The target is the type-1 glutamine amidotransferase domain of the carbamoyl phosphate synthase small chain from Archaeoglobus fulgidus. The site comprises a helix bearing hydrophobic and basic side chains, a neighbouring strand, several loops and an arginine on another helix.

Target sequence: EVVLVDCGVKMSIVRQLLKRGVNLTVVPYDFPAEKIKEMNPDGVFISNGPGDPARVKPTIETIRKLAGQIPMAGICLGHQLTALALGAKTFKLKFGHHGSNQPVKDFETGRVFISSQNHNFAVDTKTLPKEFEVTQINLNDHTVEGMVHKDFPLITVQYHPEAGPGPHDTYFFFDRYVDMLREYR

Starting minibinder, with 77 residues and two helices: SREAVLQFIRIFFLHMPFRERDIAQKEQEILRLLKEGGSEADREEIADLMEQIREIREDMKQDVPDFPRDLRLLMAE

Computed backbone of the complex, before any changes:
Amino acid sequence: EVVLVDCGVKMSIVRQLLKRGVNLTVVPYDFPAEKIKEMNPDGVFISNGPGDPARVKPTIETIRKLAGQIPMAGICLGHQLTALALGAKTFKLKFGHHGSNQPVKDFETGRVFISSQNHNFAVDTKTLPKEFEVTQINLNDHTVEGMVHKDFPLITVQYHPEAGPGPHDTYFFFDRYVDMLREYR
Amino acid sequence: SREAVLQFIRIFFLHMPFRERDIAQKEQEILRLLKEGGSEADREEIADLMEQIREIREDMKQDVPDFPRDLRLLMAE
């Protein structure tokens, strides 16, 4: 009962969602928001993908139209697209975040973990609307790594929580999404 | 579970046309820029599109599931 918007999704993300009992319908990145509404899904998930998030305008429009109506999550590119759709800006990192060596702090638990990241753009914290709450940060440069919306069910992370060989137990992101789906319904 | 296994297999095979379509669209844009453009900005966009195509192809090569392992993990539920 979740529509996955495929911006270049890794199959390990698909596996993590399916493992938790989520039924998935995969649509291309330019699938119309109105058709997603007609499917009456329990949630929408915006995948990872390549390139400059500002160029992925069809997906940005879909997020803008559906956020607040359907519980939503995003990973990596999906995190950046969600930020853009809801009024924030992105900027290009000088060297990017590449590797399984990026320390992230989660404010809910107070824990620090090592994450797998492969991206050249980040959400500009200074441009985040007040309705967003930053939930995770990169400890090296204090960029946003996780956020939620204060007014409706929406959760995103910049890193790849599905990566298995790096830090253990980044999979909690998928648990948080499933919990959000259960709570909202 | 069996349902999760079936969905995983279906999604893996059914999403491949999306990748091929994305590459083709980027290739068409590169061809358009080569024929109609010539500015420094156009050359930068071509390079970016070429890098995006390379990333998509590399991701397709690397994102081939370890089916024996992945199917076992999905069946355990």

Binder helix 1 lies against target M11, V14, L18 and V26, while helix 2 reaches target R15, K19, P50 and R55. All structures and effects on binding are a prediction model's presumably reasonable estimates, and none is measured. Each variant is built on and compared with the baseline, the best design so far.

## Variant 1: F8I+R21H+L74W

Binder F8 rests on target M11, V14, R15 and L18, binder R21 pairs with target D30, and binder L74 touches target R15 and K19. Predicted affinity decreases sharply. No reliable pose emerges, so the effects of reshaping two hydrophobic contacts and removing a charge cannot be separated.

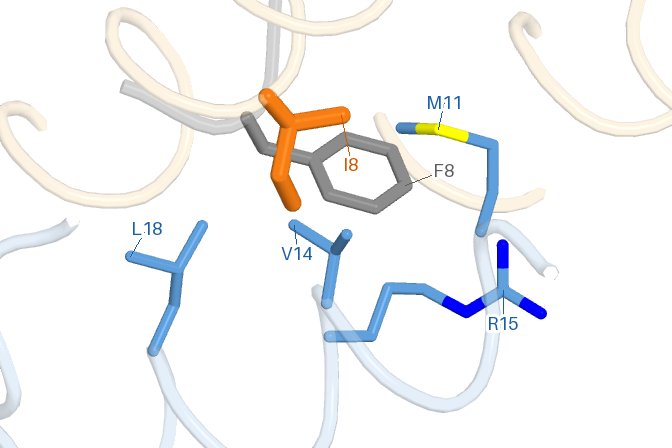
F8I beside target M11, V14, R15 and L18, with the old side chain gray, the new one orange and target residues blue. These views use one predicted model apiece and draw its polar contacts as dashes; some don't hold up in repeat predictions, and the text doesn't count them.

## Variant 2: R69I

Binder R69, on helix 2, has no lasting contact with the target. Its replacement is computed to be strongly unfavorable. The binder can no longer be placed with confidence, which the contacts do not explain.

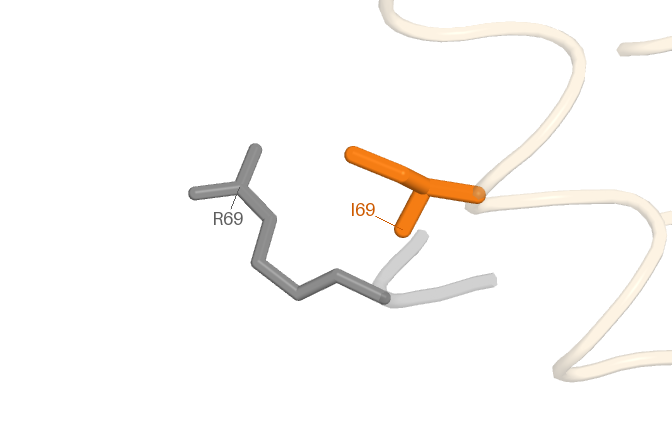
R69I, with the old binder laid onto the new pose.

## Variant 3: D66E+D70Q

Binder D66 has no stable partner, whereas binder D70 forms a salt bridge with target R15. The variant is predicted to bind better and becomes the baseline. Q70 hydrogen-bonds to R15 and also touches target M11 and S12, E66 grazes S12, and binder E77 gains a salt bridge to R15. The longer, neutral amide may cover this helix better, although neither substitution is tested alone.

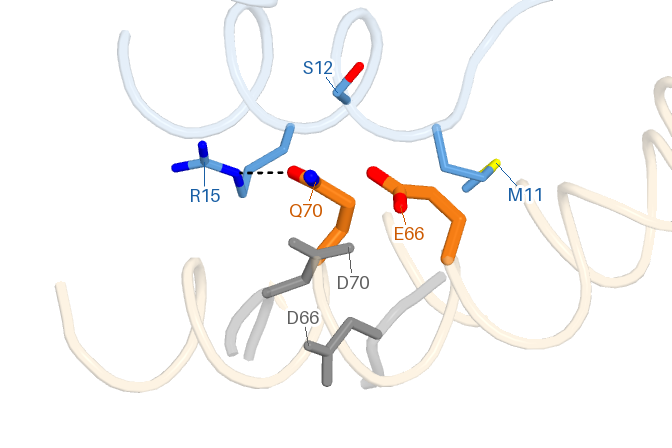
D70Q and D66E near target M11, S12 and R15, with the old binder superposed.

## Variant 4: M50R+E66D+L73E

In the binder, M50 has no steady contact, E66 grazes target S12 and L73 leans on target R15. The result is probably a predicted loss. E73 pairs with R15, but the salt bridge from binder D48 to target R55 disappears, so losses elsewhere may offset the new pairing.

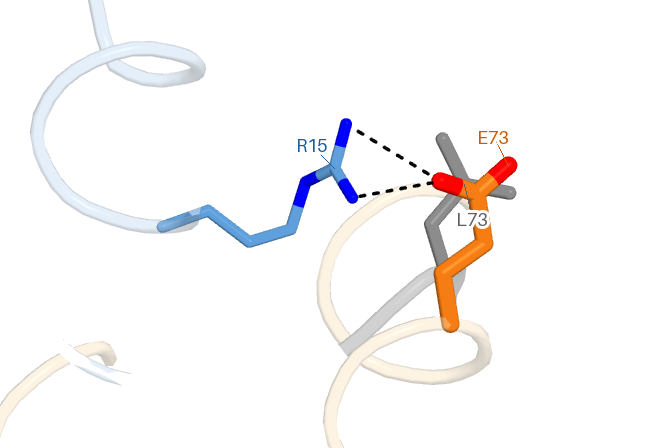
L73E beside target R15.

## Variant 5: F12M

Binder F12 lies against target M11. With methionine, predicted affinity decreases. M12 touches the same residue, but a flexible chain may support it less well than a ring; contacts with target P28, Y29 and R55 are also lost.

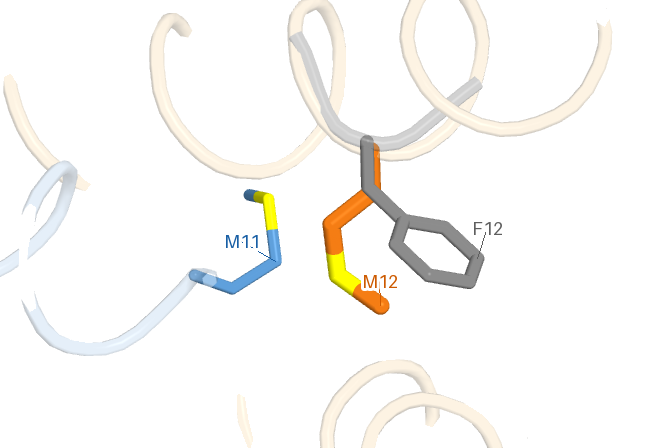
F12M beside target M11.

## Variant 6: R19M+D22L

Binder R19 hydrogen-bonds to the backbone of target G8 and V9, and binder D22 to target Y29. Predicted affinity is essentially unchanged, and the baseline stays. The pose shifts, with M19 against G8 and L22 just reaching it. New hydrogen bonds, including one from binder H15 to the V9 backbone, may compensate for those removed.

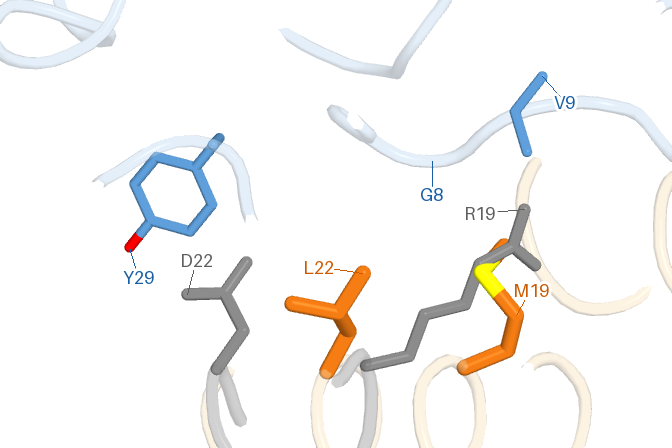
R19M and D22L with target G8, V9 and Y29.

## Variant 7: A4W+F8M+E77D

Binder A4 touches target L18, binder F8 covers the adjoining hydrophobic patch, and binder E77 pairs with target R15 and K19. The variant is far inferior by the score. Its placement is uncertain; crowding by tryptophan and the shorter reach of aspartate are only possible explanations.

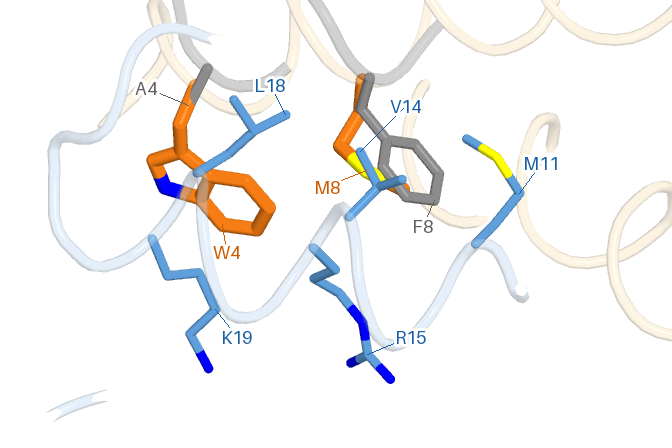
F8M and A4W with target M11, V14, R15, L18 and K19.

## Variant 8: Q7A+D63Y

Binder Q7 hydrogen-bonds to target N23 and the backbone of target L24, while binder D63 brushes target V9. A large predicted loss follows, with no dependable pose. Alanine cannot make glutamine's bonds to the strand, though the bulky tyrosine could also be responsible.

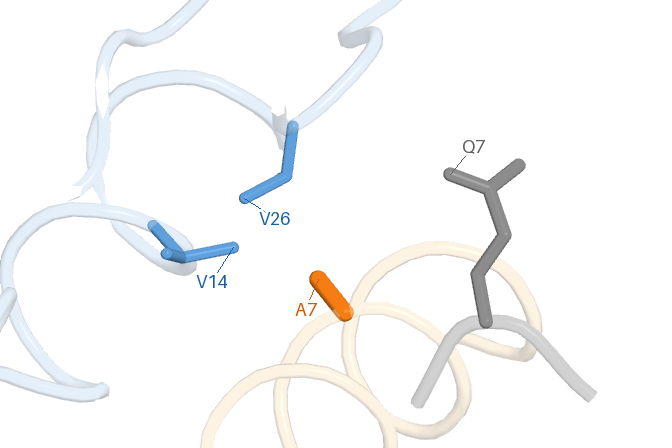
Q7A near target V14 and V26, with the old binder superposed.

## Variant 9: K26M+Q28E+Q70E

In the binder, K26 skims target Y29, Q28 has no regular partner and Q70 engages target M11, S12 and R15. This combination is predicted to bind much worse, and its pose is unresolved. A preference for amide over acid at position 70 would fit variant 3, but is not isolated here.

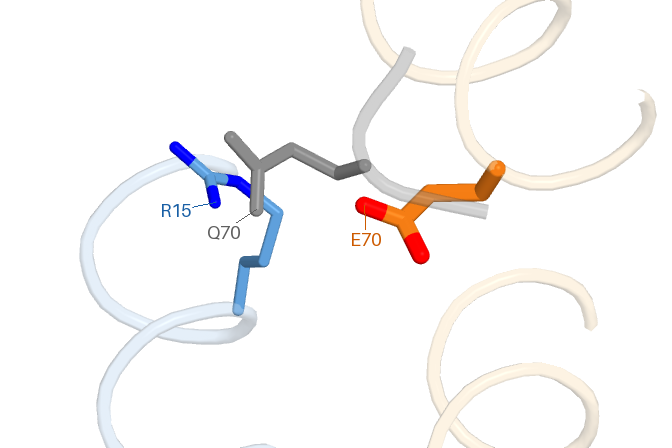
Q70E near target R15, with the old binder superposed.

## Variant 10: F8Y+D63I

Binder F8 contacts target M11, V14, R15 and L18, and binder D63 scarcely reaches target V9. The pair is computed to be unfavorable. Y8 keeps only M11 and L18, and I63 grazes V9 and M11. The added hydroxyl may suit this nonpolar patch poorly, although D63I may contribute.

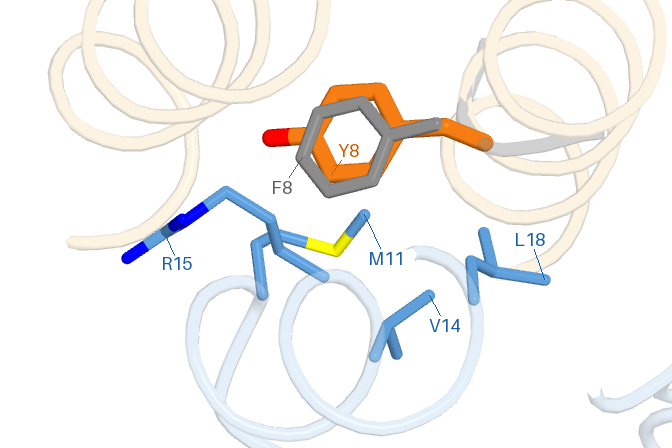
F8Y with target M11, V14, R15 and L18.

## Variant 11: F8L+R19M+M50R

Binder F8 occupies that same patch, binder R19 bonds to the target backbone at G8 and V9, and binder M50 lacks a steady contact. Predicted affinity increases greatly, and all three substitutions enter the baseline. L8 rests on target V14 and L18, M19 lies against target G8, and R50 still has no partner. These reduced contacts do not explain the gain.

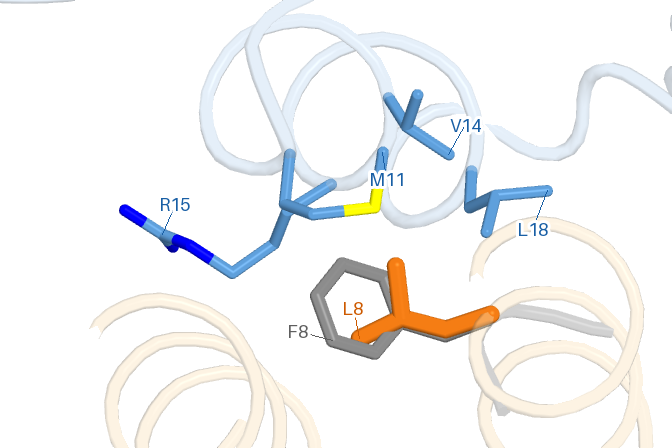
F8L with target M11, V14, R15 and L18.

## Variant 12: F18V+Q70W+E77Y

Binder F18 spans target D6, V26, V27 and P28, while binder Q70 and E77 hold target R15 and K19, respectively. The predicted loss is large. In a shifted pose, V18 and Y77 make no lasting contact and W70 touches only target M11. Losing both a broad aromatic surface and polar partners for the basic residues probably weakens both helices' hold.

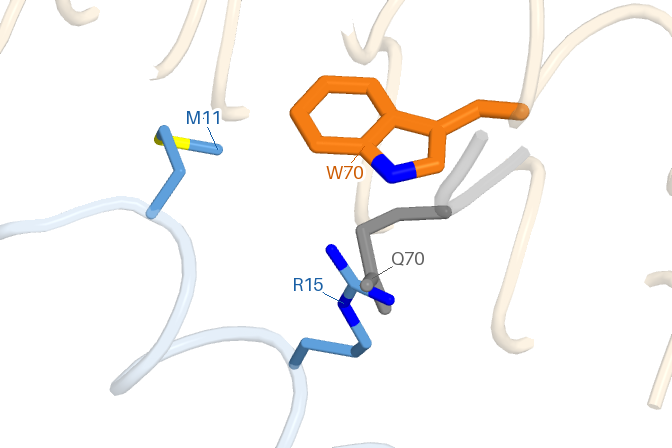
Q70W near target M11 and R15, with the old binder superposed.

## Variant 13: L73W+L74Y

Both binder leucines touch target R15, and L74 also meets target K19. The aromatic pair is far inferior by the score. W73 contacts both residues and Y74 hydrogen-bonds to their backbone, but other binder positions lose contacts with target D6, M11 and V14. The larger rings may disturb the surrounding fit.

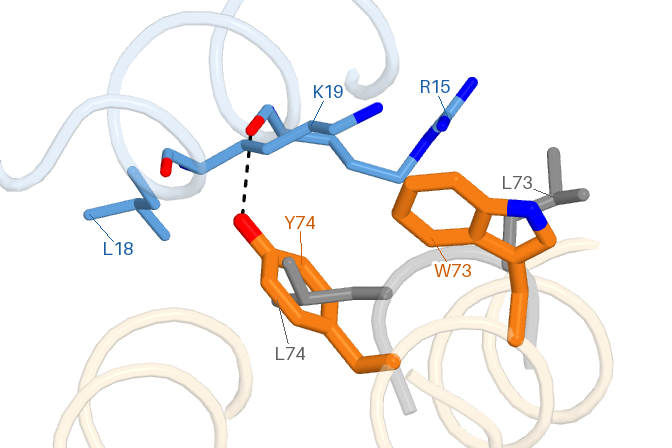
L74Y and L73W with target R15, L18 and K19.

## Variant 14: Q70S

Binder Q70 lies across target M11, S12 and R15, hydrogen-bonding to the last. Predicted affinity decreases steeply with serine. S70 has no steady contact, presumably because it is too short, and binder Q7 also loses its bonds to the target strand.

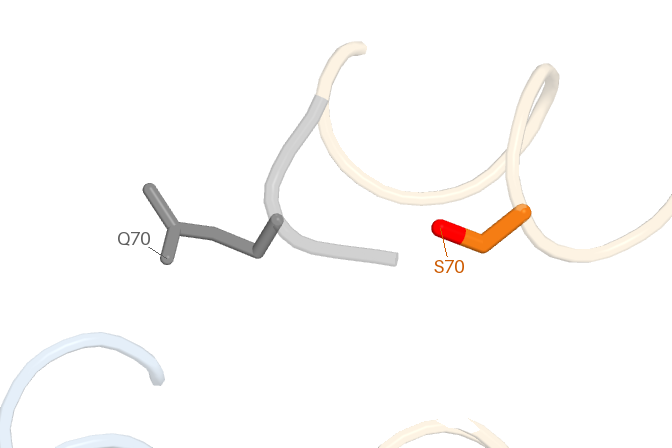
Q70S, with the old binder laid onto the new pose.

## Variant 15: H15M

Binder H15 hydrogen-bonds to target D6 and nestles against target G8, V9 and M11. Methionine is computed to be highly unfavorable. It retains only V9 and M11, suggesting that this position needs a hydrogen-bond donor for the carboxylate as well as bulk.

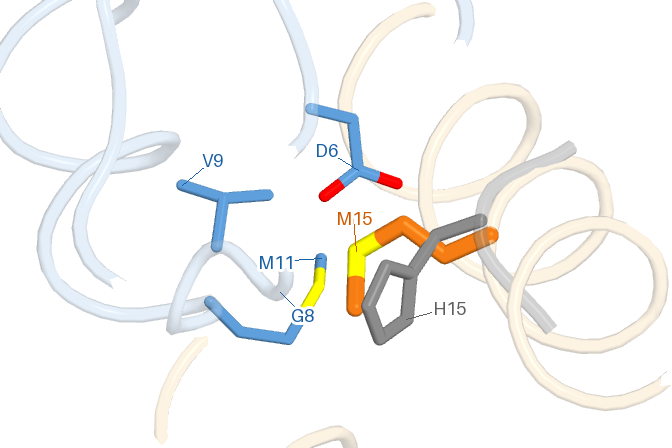
H15M with target D6, G8, V9 and M11.

## Variant 16: L8F

Binder L8, which touches target V14 and L18, reverts to phenylalanine. Predicted binding is about the same, so leucine stays. F8 regains target M11 and R15 without evident benefit. The gain in variant 11 therefore probably comes from R19M, M50R or both, although neither produced a gain in its earlier combination.

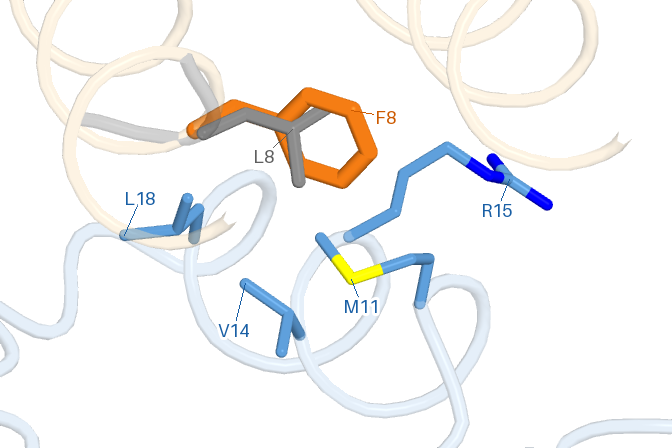
L8F with target M11, V14, R15 and L18.

## Variant 17: D48I

Binder D48 lies against target R55 and forms a salt bridge with it. Isoleucine gives a predicted gain and is kept. I48 still touches R55 without the charge pair, perhaps favoring the nonpolar part of the arginine; it may also suit the binder helix better than aspartate.

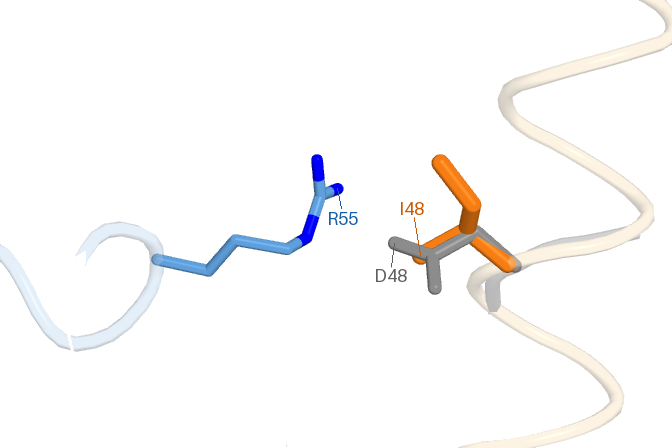
D48I beside target R55.

## The resulting design

The best design is variant 17, which carries F8L+R19M+D48I+M50R+D66E+D70Q. It has a confidently modelled interface and is predicted to bind far better than the start.

Final sequence: SREAVLQLIRIFFLHMPFMERDIAQKEQEILRLLKEGGSEADREEIAILREQIREIREDMKQDVPEFPRQLRLLMAE

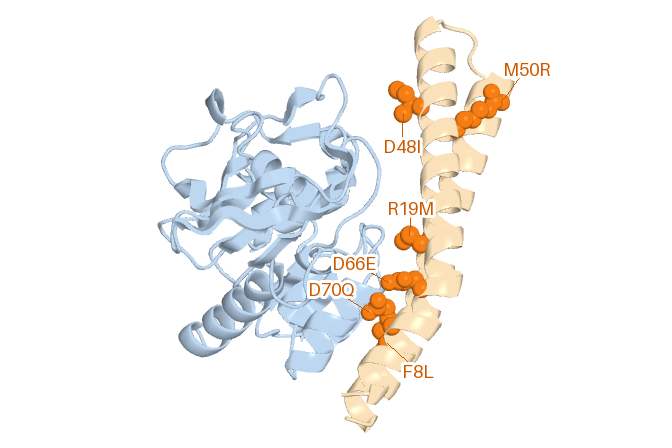
The final complex, with the target pale blue, the binder pale orange and side chains that differ from the start as orange spheres.

On binder helix 1, the predictions favor a hydrophobic face: leucine or phenylalanine at position 8 against target V14 and L18, phenylalanine at 12 against target M11, and probably a large ring at 18 across target V26 to P28. Binder I11 completes this face but is untested. Polar anchors accompany it, with binder H15 bonding to target D6 and, on less direct evidence, binder Q7 to target N23 and L24.

On helix 2 and the tail, they favor glutamine at 70 to reach target M11, S12 and R15, and isoleucine at 48 against target R55, which keeps a salt bridge to binder E45. Leucines at 73 and 74 and probably glutamate at 77 suit target R15 and K19. Binder M19 and R50 are best kept together, since their contributions remain unseparated.

The predictions argue against serine at binder position 70, methionine at 12 or 15, paired large rings at 73 and 74, and possibly tyrosine at 8. They also caution against treating residues outside the interface as free to change, since R69I alone brings a large predicted loss.